Mutating a minibinder against a DUF86 domain-containing protein

The target is a DUF86 domain-containing protein from Planctomycetales.

Target sequence: MTKDFDAHKLTWAVLLGRWVQFARSALALPDDAMGRALRASVPDIIGLQAVTMALGEAELLEPDERALGLDRARVLIQRHTRNLHTLFKDEGLPAKLTELIDDANDAVQQVEAMFDE

Starting minibinder sequence: MDEKEERYLKLELKAAKIAKKAFDRMIEYAKKHPGDTELAEIVRKFKDETPEFFDLYKKYIEEKLKEL

This is the structural model for those sequences.
């Protein structure tokens, strides 16, 4: 069967790029309290992206794995968002990070809509 | 008892393998569609970096599972 790559998976590839760029930037920060806190977020960010990409390959997951993956993706987004808001509580969350969080929530909602039938 | 966390971590390990395969397919798509220059730049940039992040993440999850 000849197919073009699914456009929804390309959207998730772009989100992966944004999160990997965030992780790369965080790893380059000075070793001060802010830099260390942002670097501690990196595993959750990569995990969130891996889980959402895997949910996009739903045929490779059992139904209980899909449900667990959606639950985990929401836990990871909520944990990361809470940590960032705590870290930036006095300055306010930078627009670039807000955009990344919004993009991640949109991706999870898109995957959840796919499973509502 | 950390049974829920263990289930999460095992799922995340499987997800890292699937995500790497999905990214390999993105690389092949970009080769077939060179006119999409923005996507090609994203894929080219992360082709060299992204498999390392998933491999490092996999190692991280394996260590977390040992801690349970």
């Amino acid at each position: 069967m000849t197919k073009d790559f699914d456009a929804h998976k390309l959207t998730w590839a772009v989100l992966l790029g944004r999160w990997v760029q965030f992780a790369r930037s965080a790893l380059a920060l000075p070793d001060d309290a802010m830099g260390r806190a942002l670097r501690a977020s990196v595993p959750d960010i990569i995990g969130l992206q891996a889980v959402t990409m895997a949910l996009g390959e739903a045929e490779l997951l059992e139904p209980d794995e899909r449900a667990l993956g959606l639950d985990r993706a929401r836990v990871l987004i909520q944990r990361h968002t809470r940590n960032l808001h705590t870290l930036f509580k006095d300055e306010g969350l930078p627009a670039k990070l807000t955009e990344l969080i919004d993009d991640a929530n949109d991706a999870v909602q898109q995957v959840e809509a796919m499973f509502d039938e | 008892m950390d049974e829920k966390e263990e289930r999460y971590l095992k799922l995340e390990l499987k997800a890292a393998k699937i995500a790497k395969k999905a990214f390999d397919r993105m690389i092949e798509y970009a080769k077939k569609h060179p006119g999409d220059t923005e996507l090609a730049e994203i894929v080219r940039k992360f082709k060299d970096e992204t498999p390392e992040f998933f491999d490092l993440y996999k190692k991280y999850i394996e260590e977390k599972l040992k801690e349970l």

The structures and binding effects described here may be plausible, but all are computed and none is measured.

With the starting design as the reference, what does L11N do? L11, in the binder's first helix, rests against the target's L68. The variant is inferior by the score, and the model cannot place it reliably on the target. Asparagine is similar in size to leucine but polar, so the likely loss is a hydrophobic contact between two leucines.

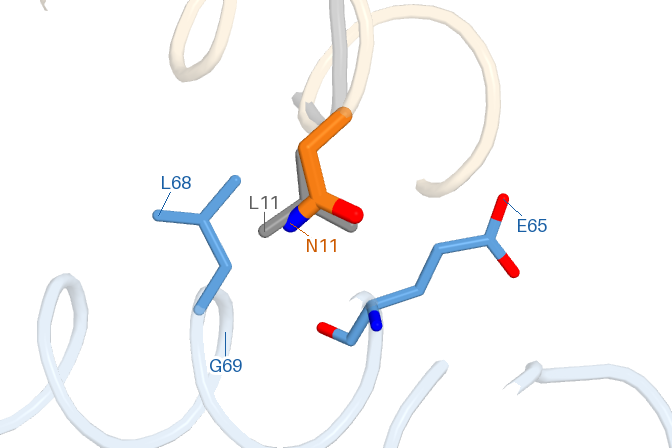
L11N beside the target's E65, L68 and G69, with the old side chain in gray, the new one in orange and target residues in blue. Here and below, any dashes link polar atoms that lie close in one sampled model; the text follows the consensus of the predictions, so the two can differ.

How does I18K fare? I18, farther along that helix, nestles among the target's A54, E57 and L60. By the score, the lysine variant is inferior, and its position on the target is uncertain. Although E57 might seem to invite a positive charge, this site probably depends more on branched, nonpolar bulk against alanine and leucine.

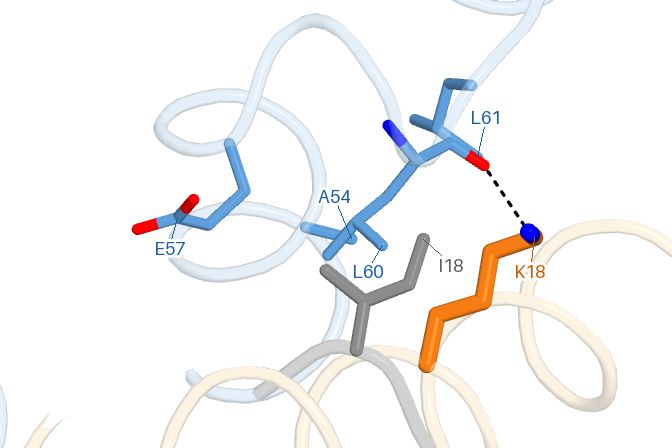
I18K with the target's A54, E57, L60 and L61.

What happens when K4V and Y57R are made together? The binder's K4 forms a salt bridge with the target's D71, while Y57, in the second helix, lies against the target's I46 and G47. The score is about the same, and the reference stays. V4 finds no lasting partner, and the binder's R7 and Y8 lose contacts with the target's L68 and D71, respectively. R57 keeps the tyrosine's packing and hydrogen-bonds to the backbone of the target's P43, but approaches the like charge of its R72. Gains and losses may cancel.

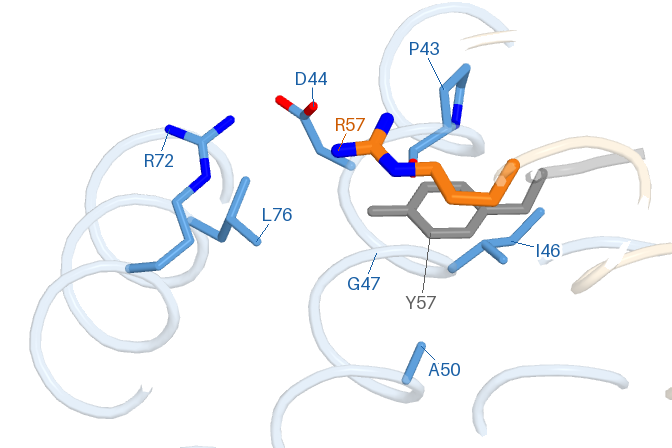
Y57R among the target's P43, D44, I46, G47, A50, R72 and L76.

What about Y57D alone, replacing that same ring over the target's I46 and G47? This variant is inferior by the score, with no dependable binding arrangement predicted. Tyrosine and arginine both have enough length and nonpolar surface to cover the patch. Aspartate presumably falls short and brings a charge close to a hydrophobic surface.

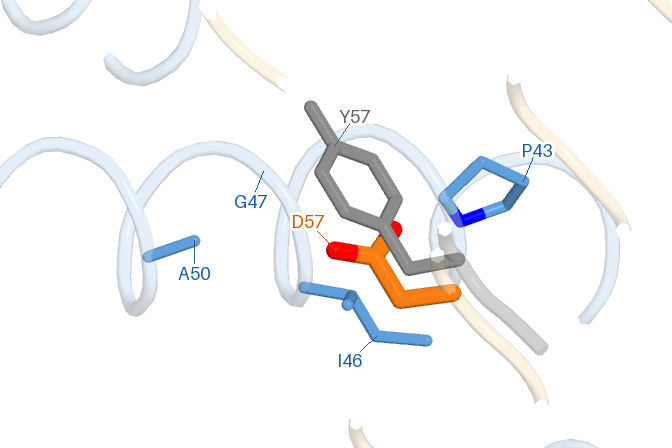
Y57D with the target's P43, I46, G47 and A50.

How does the design respond to I42T with K45S? In the binder's second helix, I42 only grazes the target's V14, and K45 its Q21. The score hardly moves, so neither mutation is kept. T42 still brushes V14, and S45 skims the target's Q21 and R24. Such marginal contacts apparently contribute little in either form.

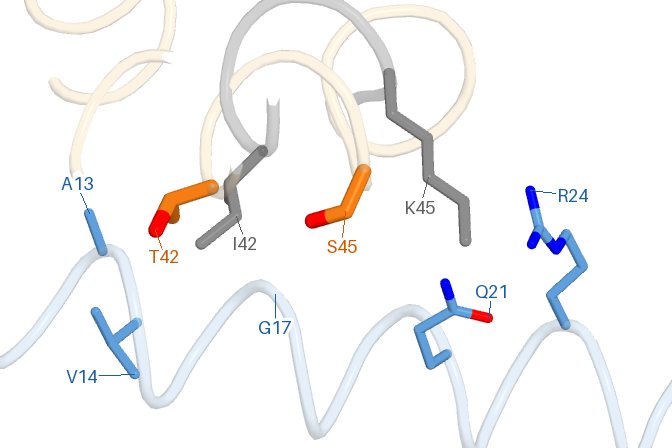
I42T and K45S near the target's A13, V14, G17, Q21 and R24.

What is the effect of E49A? The binder's E49 leans on the target's R24 and forms a salt bridge with it. The variant ties with the reference, which stands. Alanine still touches R24 but cannot pair with its charge, suggesting that the bridge adds little, as is common where water competes for charged groups.

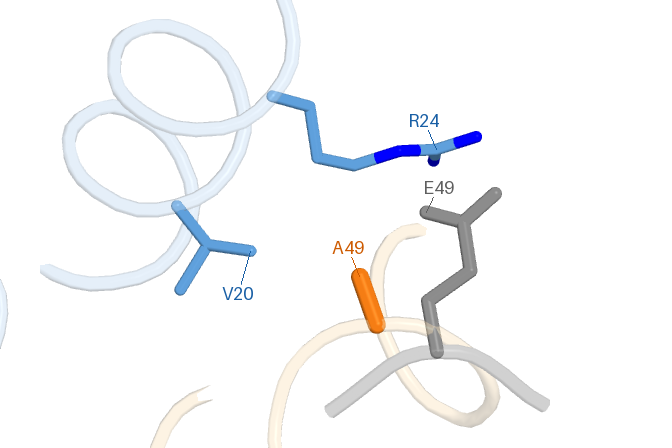
E49A beside the target's V20 and R24.

And E49R, which reverses the charge of that glutamate paired with the target's R24? The score is again essentially unchanged, and E49 stays. R49 lies against R24 despite their like charges. With negative, neutral and positive residues all tolerated, charge seems unimportant here.

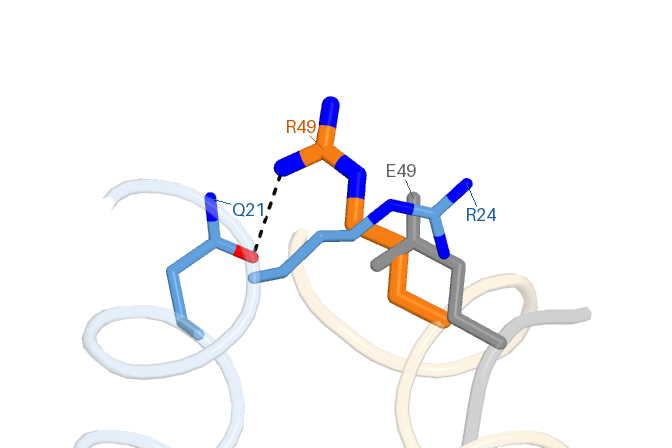
E49R beside the target's Q21 and R24.

What comes of combining E12Y and A22L? In the first helix, E12 packs and forms a salt bridge with the target's R72, and A22 touches the target's E57. The pair is inferior by the score and yields no trustworthy model of the complex. Tyrosine removes a charge pair and both mutations add bulk, so lost attraction or crowding could be responsible, but neither mutation can be singled out.

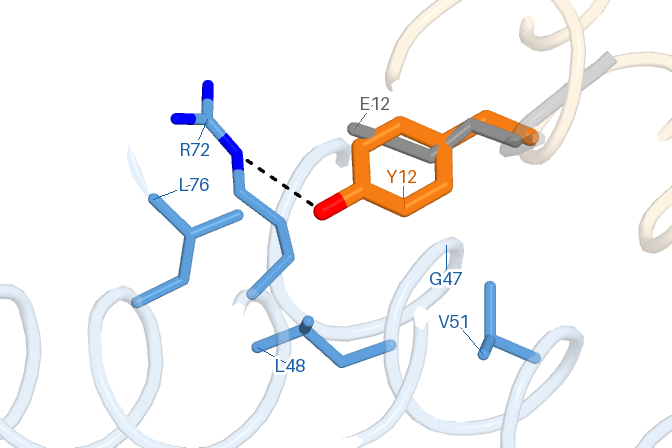
E12Y with the target's G47, L48, V51, R72 and L76.

Where does A19W lead? The binder's A19 sits against the target's A50 and M53. The result is inferior by the score, and the model no longer settles on a placement. Alanine lets helices approach closely, and tryptophan probably cannot fit without forcing them apart.

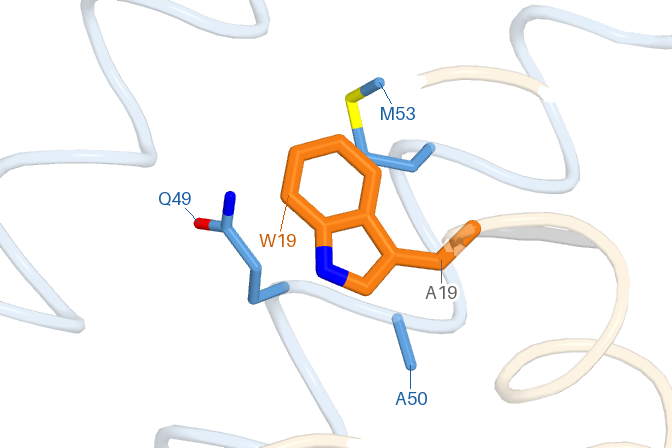
A19W against the target's Q49, A50 and M53.

How does F46N compare? F46, in the second helix, contacts the target's V20. The variant is superior by the score and becomes the reference. N46 still touches V20, and two other binder residues gain contacts: F54 with the target's M53, and Y57 with its P43. The smaller side chain may let this helix seat more snugly.

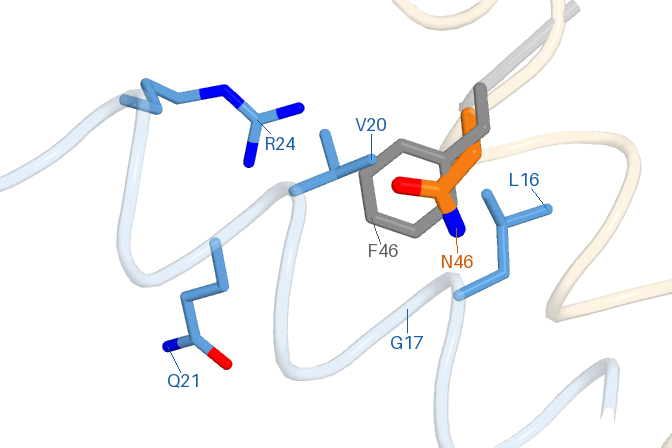
F46N with the target's L16, G17, V20, Q21 and R24.

What does A22S do on this background? The binder's A22 abuts the target's E57. The score stays level, and alanine is retained. Serine preserves the contact and adds a hydrogen bond to E57, which perhaps only repays the cost of taking both polar groups away from water.

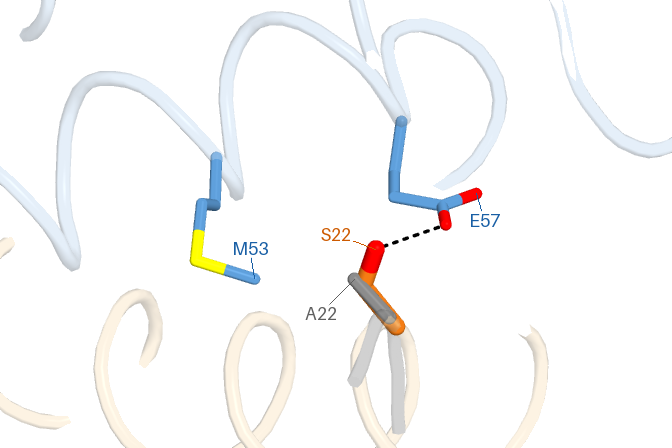
A22S beside the target's M53 and E57.

What follows from L11A? In the current reference, L11 touches both E65 and L68 of the target. By the score this variant is far inferior, and its docking is unresolved. Alanine is nonpolar but short, whereas the asparagine tried earlier is longer but polar. Together they suggest that the position needs both reach and hydrophobicity.

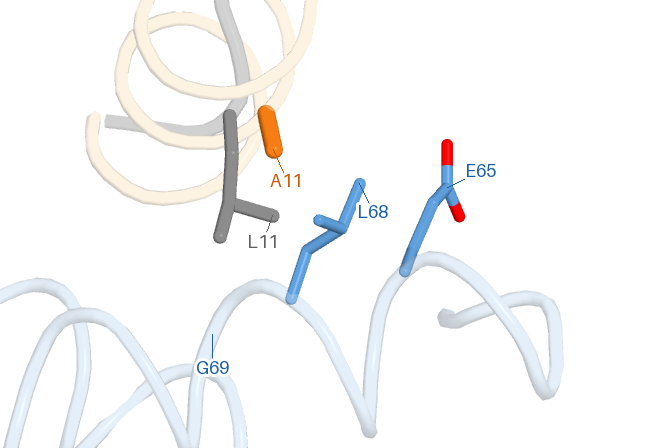
L11A with the target's E65, L68 and G69.

How do E12D and L39F perform together? The binder's E12 has its packing and salt bridge with the target's R72, while L39, in the second helix, scarcely reaches the target's K9 and A13. The combination is superior by the score, and both mutations enter the reference. D12 keeps the bridge without the packing, and F39 now rests properly on K9 and A13. The binder's E5 loses its bridge to the target's R72, Y8 its packing on D71, and F54 its contact with M53. The larger ring plausibly fills a gap, but its contribution cannot be separated from that of D12.

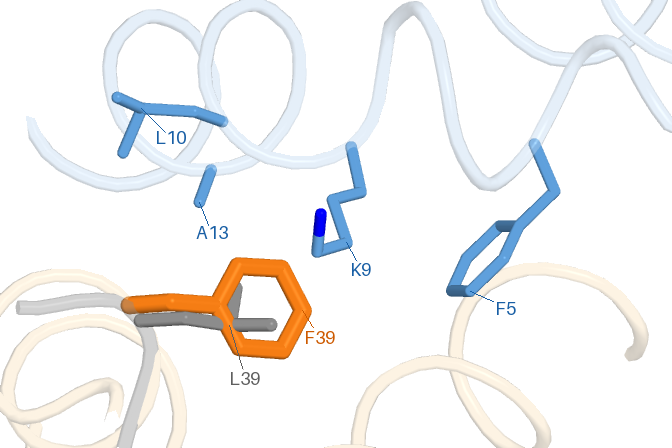
L39F with the target's F5, K9, L10 and A13.

What difference does K21I make? K21, in the first helix, has no consistent contact with the target. The variant proves far superior by the score and takes over as the reference. I21 has no regular partner either, but the binder's A22 now reaches the target's M53, and R25 packs on the target's E57 and forms a salt bridge with its E59. An indirect effect on how the helix sits is possible, though the contacts do not clearly explain so large a gain.

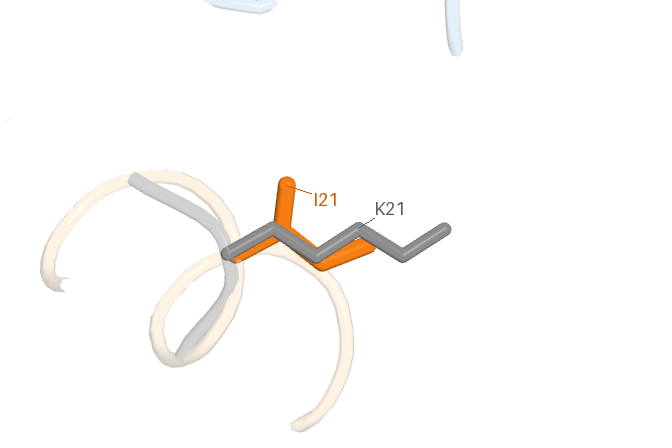
K21I, with no target residue near enough to be drawn.

How does E38D turn out? E38, in the second helix, lies against the target's L10. The two designs score about alike, so E38 remains. The shorter aspartate loses its hold on L10, the binder's R25 gives up its packing on the target's E57 and its bridge to E59, and F54 parts from the target's A50. These contacts seem dispensable, which also cautions against crediting R25 for the preceding gain.

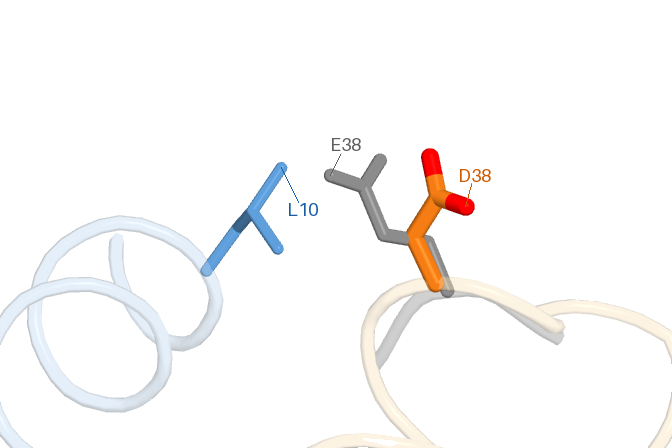
E38D beside the target's L10.

What does F54A bring? F54, in the second helix, is surrounded by the target's W19, I46, Q49 and A50. The score marks this variant as far inferior. A54 of the binder keeps no stable contact, and its M26 and F53 lose touch with the target's A13 and W19, respectively, although I21 now meets the target's L60. Removing the ring probably leaves a cavity and loosens the surrounding packing.

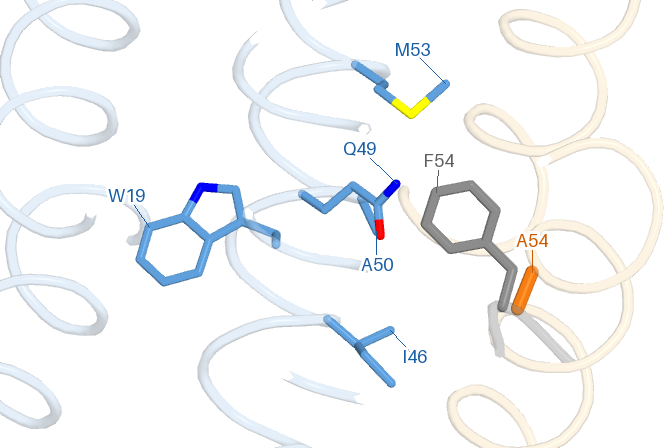
F54A with the target's W19, I46, Q49, A50 and M53.

The best design overall carries E12D, K21I, L39F and F46N. It is far superior to the start by the score, and its interface is predicted with confidence.

Final sequence: MDEKEERYLKLDLKAAKIAKIAFDRMIEYAKKHPGDTEFAEIVRKNKDETPEFFDLYKKYIEEKLKEL

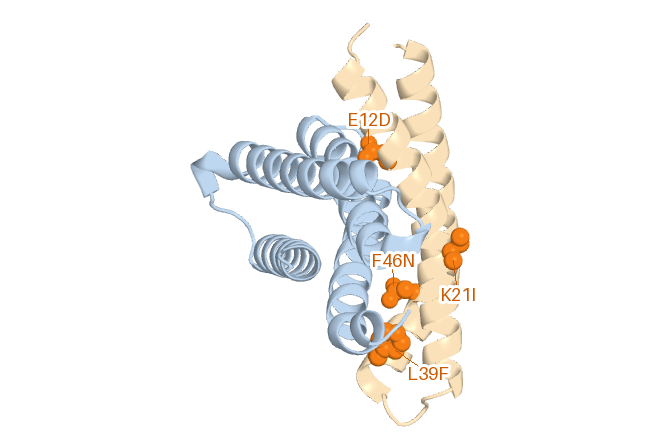
The whole final complex, with the target in pale blue, the binder in pale orange and side chains that differ from the start as orange spheres.

For this target, the predictions favor closely fitted hydrophobic side chains from both binder helices. The first helix is best served by leucine at 11 against the target's L68, isoleucine at 18 against its A54 and L60, and a small residue at 19 against its A50 and M53. The second needs a large nonpolar group such as phenylalanine at 54, among the target's W19, I46 and A50, and a long side chain at 57, over its I46 and G47.

The predictions also favor asparagine over phenylalanine at binder position 46, isoleucine over lysine at 21 and, as a pair, aspartate at 12 with phenylalanine at 39. Positions 38, 42, 45 and 49 tolerate the changes tried, and neither the salt bridge at 49 nor a hydrogen bond at 22 offers a clear predicted benefit. The changes to avoid are shrinking 11 or 54, putting a polar group at 11 or a charge at 18, placing a short acid at 57, and adding bulk at 19 or at 12 and 22 together.